A nanobody against TonB, substitution by substitution

The starting design is a nanobody of 112 residues that sits against strands and loops of TonB, an energy transducer from the Acinetobacter calcoaceticus/baumannii complex.

Target: MGLKTKSILYNGKEYNYIDKGGISITPWLQLPTIKYDHTLLGNKSSSLIALILIDTEGKVEKVEIVKSYGFTEIDNATIEQIVNNAKSKVWTIKGKPIRFATYQKFVFYPF

Starting nanobody: EVQLVESGGGLVQAGGSLRLSCVASGIDLGGEVVAWYRQPPGNERDWVATITPKFTFYADSVKGRFTVSRDNAKNTLYLQMNSLEPEDTATYYCWDEWDEIWGQGTLVTVSS

Backbone model:
Amino acid sequence: MGLKTKSILYNGKEYNYIDKGGISITPWLQLPTIKYDHTLLGNKSSSLIALILIDTEGKVEKVEIVKSYGFTEIDNATIEQIVNNAKSKVWTIKGKPIRFATYQKFVFYPF
Amino acid sequence: EVQLVESGGGLVQAGGSLRLSCVASGIDLGGEVVAWYRQPPGNERDWVATITPKFTFYADSVKGRFTVSRDNAKNTLYLQMNSLEPEDTATYYCWDEWDEIWGQGTLVTVSS
Repeated sequence: MGLKTKSILYNGKEYNYIDKGGISITPWLQLPTIKYDHTLLGNKSSSLIALILIDTEGKVEKVEIVKSYGFTEIDNATIEQIVNNAKSKVWTIKGKPIRFATYQKFVFYPF
Repeated sequence: EVQLVESGGGLVQAGGSLRLSCVASGIDLGGEVVAWYRQPPGNERDWVATITPKFTFYADSVKGRFTVSRDNAKNTLYLQMNSLEPEDTATYYCWDEWDEIWGQGTLVTVSS
């Protein structure tokens, strides 16, 4: 099993999608714990899945929520905090930095 | 608990078609990244296809012949396999990225 990449277009820009090849890998040098009003969940856990677009410098360019099991406030807080505070490794192909896309799941607890 | 169950494998002649299913329980597949892998007899597990919420990807060896799809009402992913060749003979597995869970596999045998 090897790491695979495929080219995609997102809003007219080319990104590499990194297929993890059945293994767990992380692009993150820094991934914040999302701050939100925990009372929004009552006594239930929730989650969301985001598509995250990362530039050639490891900076997050855009976050799109592709599945949400929470409130709009939690979705918006996640987008804002990831765009502002997350940092990725700089991924390269043949020594050249690439733009890439990755999915990230976030889980939220009511405590 | 999360479980993935593959089915739909069997014996088919070269040039034929087969549809595999991956039924999930304990998660909603609509938001997940799921990949199909296959393991030919006596060989390593090879990547076949990946479906994500927004994209699908295929190995070069199957592009144009295999198609992934999903049915959210049944929480099921499908792999439609057309123009099958003896080299497609393998046990086919479904893999969920976030839970890091494999199914038990379904055997496809393609005879000449």

Numbering runs sequentially along each chain, without an antibody scheme. The structures are computed, as is the effect of every substitution, and nothing here is measured.

The nanobody's CDR2 lies across the target's Ile8, Tyr17, Val66 and Tyr103. CDR1 forms salt bridges with target Lys67 and Lys105, CDR3 reaches Lys20, Ser24 and Tyr103, and the framework meets the loop from Asp19 to Gly22. Every substitution is made in the nanobody, and each mutant is compared with the parent, the best design so far.

What happens if we change phenylalanine 57 to asparagine, in CDR2? The modelled interface deteriorates. The parent's ring rests on target Lys6, Ile8 and Tyr17, whereas the mutant cannot be placed with confidence. A small polar amide is probably a poor cover for that surface.

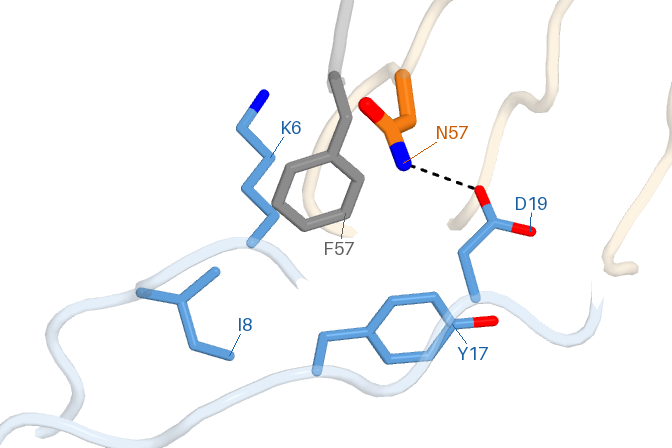
Phenylalanine 57 to asparagine beside Lys6, Ile8, Tyr17 and Asp19, with the old side chain gray, the new one orange and the target's residues blue. In every panel, a dashed line is a polar contact in that particular model; the discussion ignores those that don't recur across predictions.

How about glycine 31 to leucine, in CDR1? This is predicted to be tolerated. Glycine only grazes target Ile49 and Lys67, and leucine settles against both, but the salt bridge from the nanobody's Asp28 to Lys67 disappears. Gains and losses may cancel, and the parent stays.

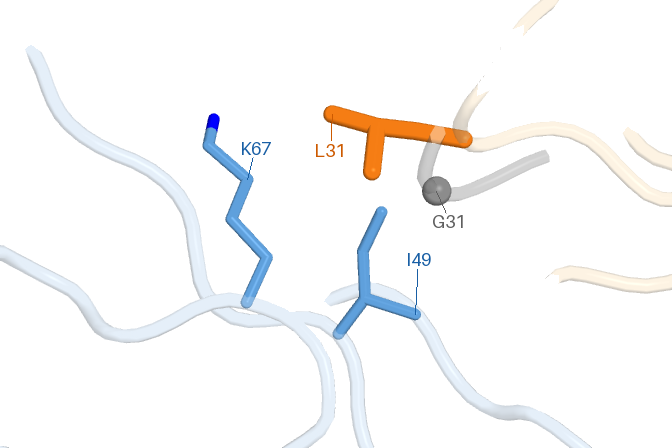
Glycine 31 to leucine, with target Ile49 and Lys67.

What if glycine 31 to leucine comes with lysine 54 to tryptophan, in CDR2? The pair is predicted to be severely damaging, and no reliable pose emerges. In the parent, Lys54 lies along target Leu51 and Val66, pairs its charge with Glu64 and hydrogen bonds through its backbone to Tyr103. Since Leu31 alone is tolerated, suspicion falls on the bulky, uncharged tryptophan.

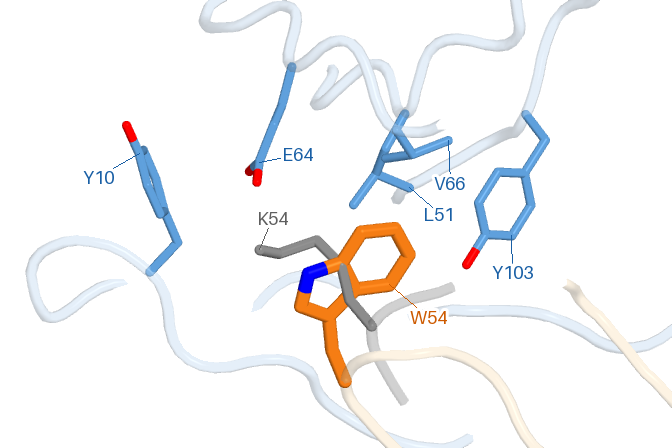
Lysine 54 to tryptophan, with target Tyr10, Leu51, Glu64, Val66 and Tyr103.

Does glutamate 97 to aspartate, in CDR3, make a difference? The modelled interface is essentially unchanged. The shorter acid still touches target Lys20 and keeps the salt bridge, so either length seems to serve.

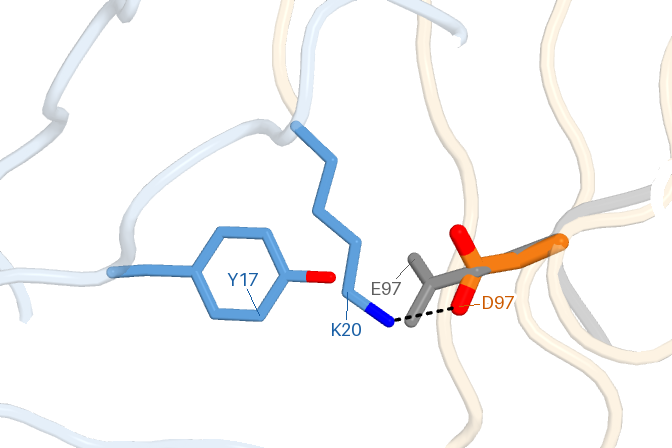
Glutamate 97 to aspartate, with target Tyr17 and Lys20.

And next door, tryptophan 98 to arginine? The modelled interface deteriorates sharply. Tryptophan lies against target Tyr103, Gln104 and Lys105, while the mutant has no dependable placement. Losing the ring and putting a positive charge near Lys105 could both contribute.

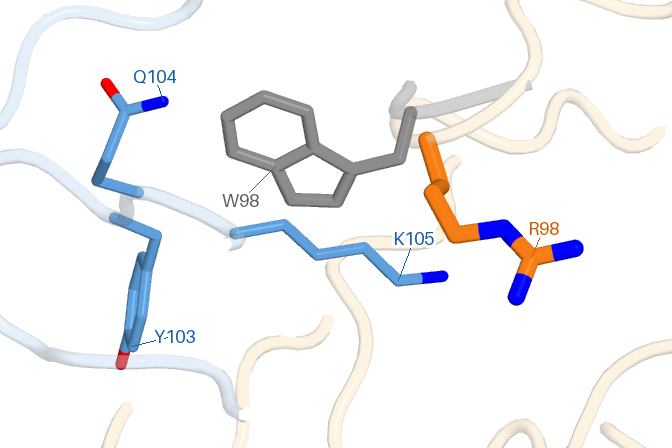
Tryptophan 98 to arginine, laid onto the earlier design's pose, with target Tyr103, Gln104 and Lys105.

What comes of proline 53 to phenylalanine, in CDR2, together with tryptophan 98 to phenylalanine? The modelled interface improves. Phe53 keeps proline's contacts with target Val66 and Tyr103 and adds Ile49. Phe98 stays on Tyr103 and Lys105, trading Gln104 for Ile49. The rings plausibly bury this hydrophobic patch more fully, though we cannot divide the credit. This mutant becomes the parent.

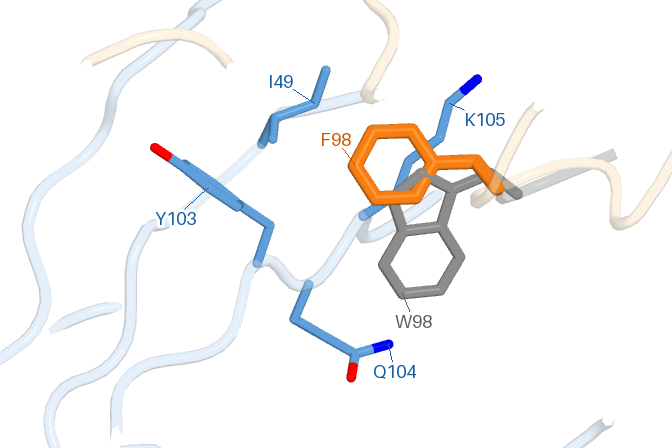
Tryptophan 98 to phenylalanine, with target Ile49, Tyr103, Gln104 and Lys105.

How does the new parent take threonine 52 to serine plus phenylalanine 55 to asparagine, both in CDR2? The combination is predicted to be highly damaging and yields no trustworthy pose. In the parent, Thr52 touches target Tyr17 and hydrogen bonds to Tyr103, and Phe55 covers Ile8. Both substitutions remove nonpolar surface, and this mutant cannot separate their effects.

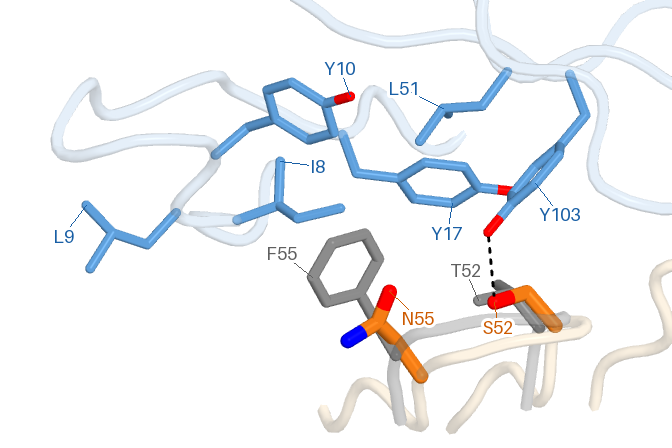
Threonine 52 to serine and phenylalanine 55 to asparagine, with target Ile8, Tyr17, Leu51 and Tyr103.

What does glycine 31 to leucine do in this background? Again it is predicted to be tolerated. Leucine now leans on target Lys67 without Ile49, and Asp28 once more loses its salt bridge. The substitution is not kept.

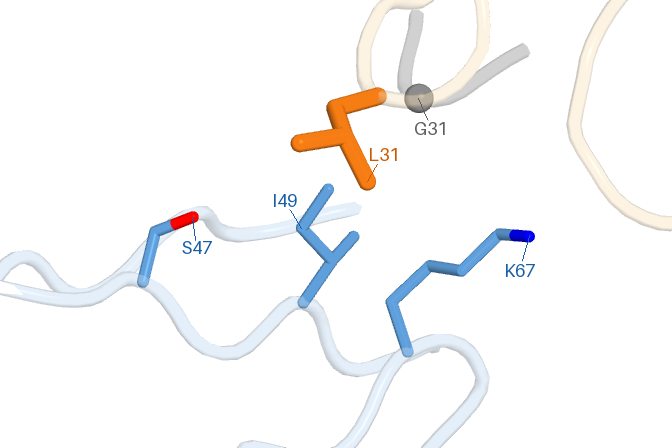
Glycine 31 to leucine, with target Ser47, Ile49 and Lys67.

Suppose we combine glycine 31 to aspartate with threonine 52 to serine? The modelled interface holds about level, so the parent stands. Asp31 hydrogen bonds to target Tyr69 and takes over the Lys67 salt bridge from Asp28. Ser52 lets go of Tyr17 but keeps its hydrogen bond to Tyr103, suggesting that the hydroxyl matters more than threonine's methyl.

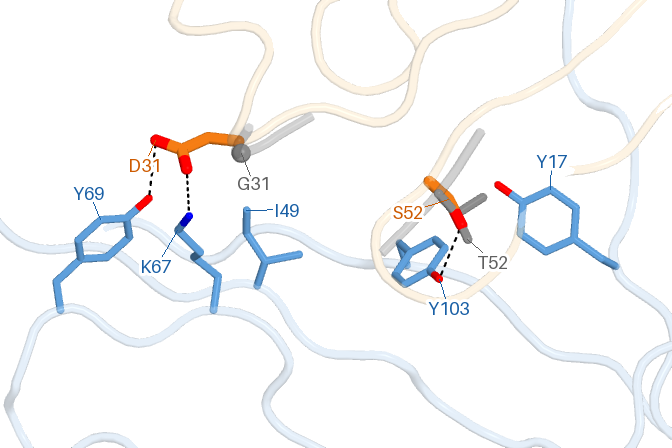
Glycine 31 to aspartate and threonine 52 to serine, with target Tyr17, Lys67, Tyr69 and Tyr103.

What about phenylalanine 57 to arginine? The prediction is that this is very damaging. Arginine gains a salt bridge to target Asp19 and a hydrogen bond to the Thr5 backbone, but abandons Ile8 and Tyr17. The nanobody's Lys54 and Tyr58 also lose their backbone hydrogen bonds to Tyr103 and Lys6. The new polar contacts apparently cannot replace the ring.

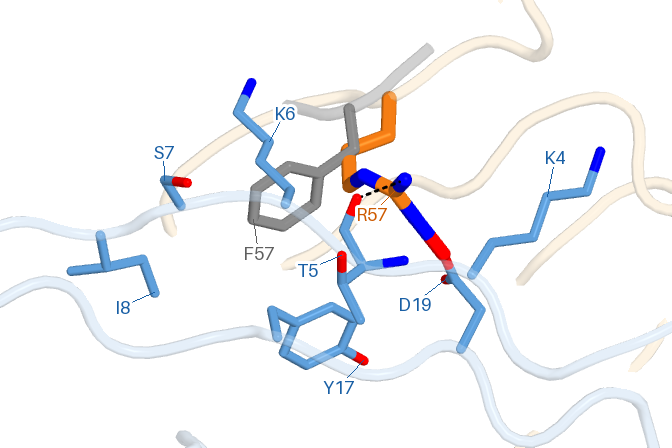
Phenylalanine 57 to arginine, with target Thr5, Lys6, Ile8, Tyr17 and Asp19.

Where does threonine 52 to serine with phenylalanine 57 to asparagine leave us? The modelled interface deteriorates. Ser52 holds target Tyr103 and Asn57 still touches Lys6, but both lose Tyr17, and Asn57 leaves Ile8. Lys6 also loses its hydrogen bond with the nanobody's Tyr58 and a salt bridge the parent makes through Asp60. This fits a need for the ring at 57.

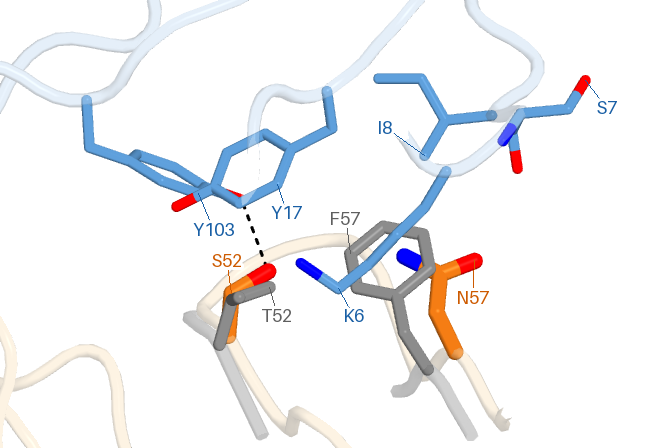
Threonine 52 to serine and phenylalanine 57 to asparagine, with target Lys6, Ile8, Tyr17 and Tyr103.

What follows from phenylalanine 53 to tyrosine and phenylalanine 98 to arginine? Together they are predicted to be badly damaging, leaving the pose unresolved. Both parent rings sit on target Ile49 and Tyr103. Arginine at 98 has already fared poorly alone, so we learn little about tyrosine at 53.

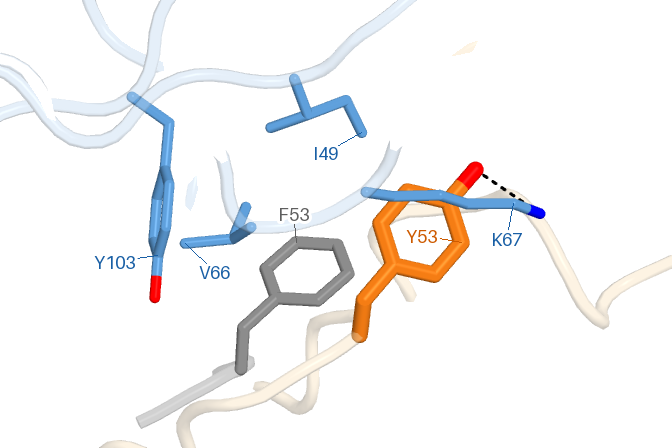
Phenylalanine 53 to tyrosine, with target Ile49, Val66, Lys67 and Tyr103.

How do glycine 31 to lysine and, in CDR2, tyrosine 58 to histidine fare? These substitutions are predicted to be damaging. His58 preserves the backbone hydrogen bond to target Lys6. Lys31 rests on Tyr69, and the Asp28 salt bridge to Lys67 goes, as it does in tolerated mutants too. Repulsion between Lys31 and Lys67 is possible, but neither substitution is tested alone.

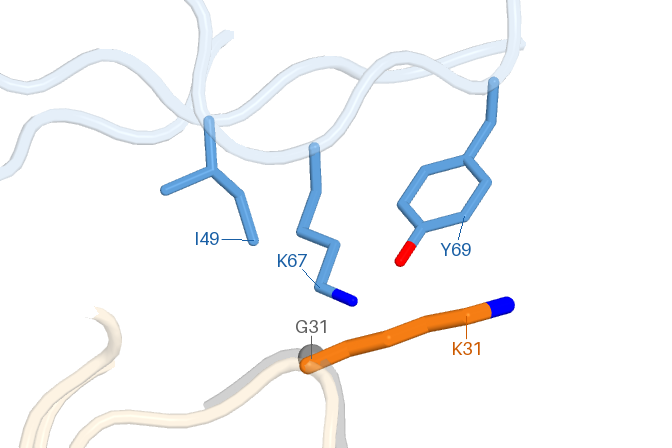
Glycine 31 to lysine, with target Ile49, Lys67 and Tyr69.

What is the effect of phenylalanine 98 to tyrosine? The modelled interface deteriorates greatly. The ring leaves target Ile49 and Tyr103 and merely brushes Lys105, while the nanobody's Tyr58 and Asp60 lose hold of Lys6. Since the larger tryptophan fits here in the starting design, the hydroxyl's polarity or position is a likelier cause than size alone.

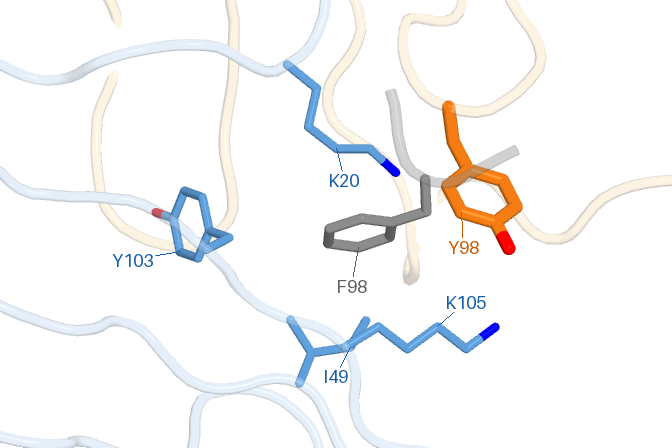
Phenylalanine 98 to tyrosine, with target Lys20, Ile49, Tyr103 and Lys105.

What if we pair valine 33 to alanine, in CDR1, with phenylalanine 55 to tyrosine? This mutant is predicted to be strongly damaging. Alanine gives up valine's contact with target Tyr103, and Tyr55 keeps Ile8 while reaching Lys4. The whole nanobody shifts, losing the backbone hydrogen bonds of Lys54 and Tyr58. Either substitution could be responsible.

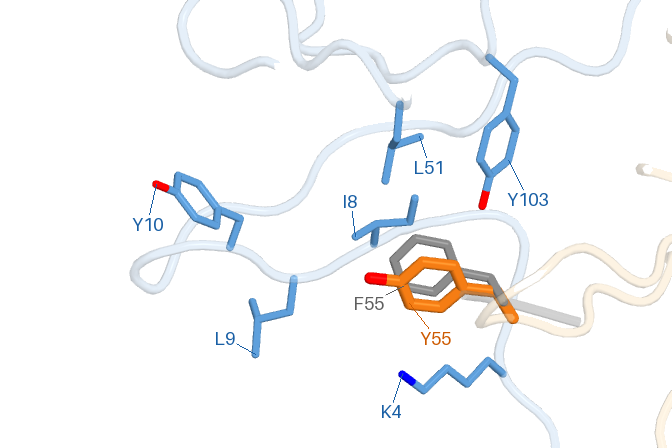
Phenylalanine 55 to tyrosine, with target Lys4, Ile8, Leu51 and Tyr103.

And glutamate 97 to phenylalanine? The modelled interface deteriorates by a wide margin. The parent's glutamate forms a salt bridge with target Lys20 and a hydrogen bond with Tyr17. The ring can make neither, and only skims Tyr17, Thr102 and Tyr103. Given that aspartate is tolerated, the negative charge seems to be what counts.

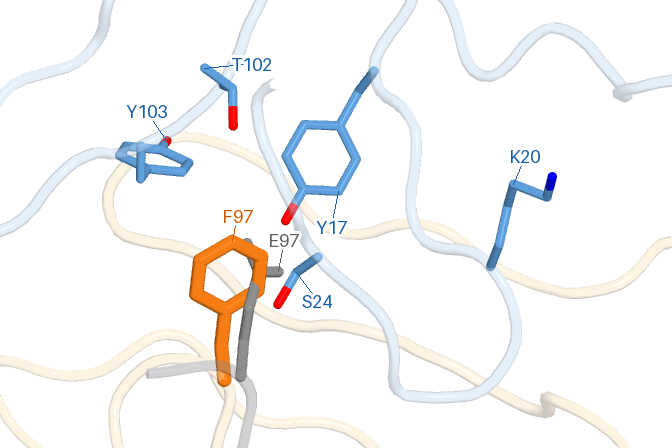
Glutamate 97 to phenylalanine, with target Tyr17, Lys20, Thr102 and Tyr103.

How does glutamate 100 to threonine, in CDR3, turn out? It is predicted to be advantageous, and the mutant becomes the parent. Both side chains lie against target Ser24, so the contacts do not explain the gain.

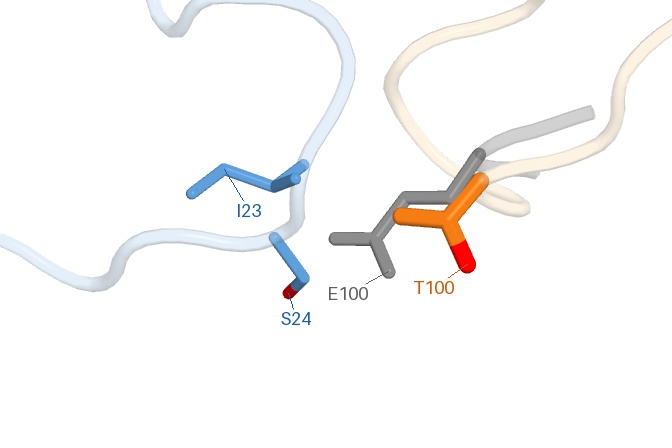
Glutamate 100 to threonine, with target Ile23 and Ser24.

What does phenylalanine 55 to asparagine do by itself? The modelled interface deteriorates, and the parent is retained. Asparagine hardly reaches target Ile8, and the neighbouring nanobody Lys54 stops lying against Glu64 and Val66. The ring probably both covers Ile8 and steadies the loop.

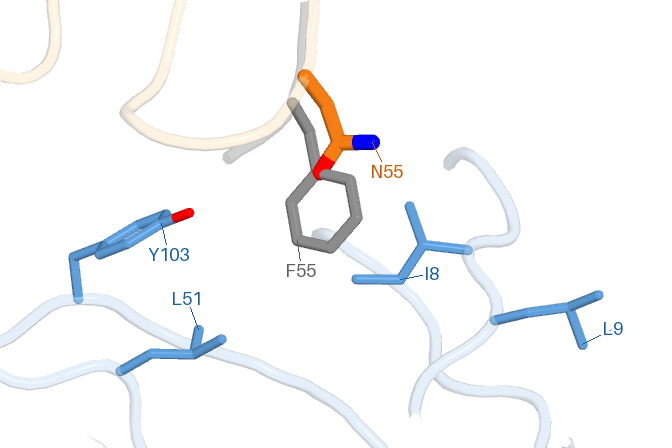
Phenylalanine 55 to asparagine, with target Ile8, Leu9, Leu51 and Tyr103.

The best design overall thus carries proline 53 to phenylalanine, tryptophan 98 to phenylalanine and glutamate 100 to threonine. Its modelled interface improves greatly on the start, although the prediction is only moderately confident.

Final nanobody: EVQLVESGGGLVQAGGSLRLSCVASGIDLGGEVVAWYRQPPGNERDWVATITFKFTFYADSVKGRFTVSRDNAKNTLYLQMNSLEPEDTATYYCWDEFDTIWGQGTLVTVSS

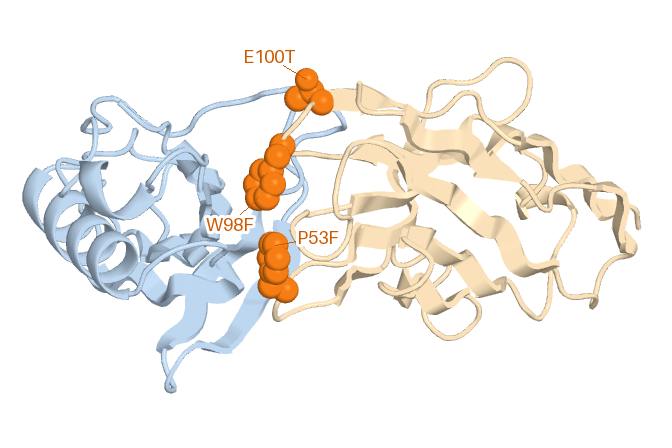
The final complex, with the target pale blue, the nanobody pale orange and the side chains that differ from the start as orange spheres.

So what does this target want? The predictions favor nonpolar rings on its hydrophobic surface: phenylalanines at nanobody positions 53 and 98, as a pair, over target Ile49 and Tyr103, at 55 over Ile8, and at 57 over Ile8 and Tyr17. Around these they favor an acid at 97 for target Lys20, lysine at 54 for Glu64, a small hydroxyl-bearing residue at 52 for Tyr103, and threonine over glutamate at 100. Position 31 accepts leucine, or aspartate alongside Ser52, without gain.

They disfavor asparagine at 55 or 57, arginine at 57 or 98, tyrosine at 98, phenylalanine at 97 and probably tryptophan at 54. Several poorer mutants also lose the backbone hydrogen bonds from nanobody positions 54 and 58, so a new contact is best judged by what it displaces.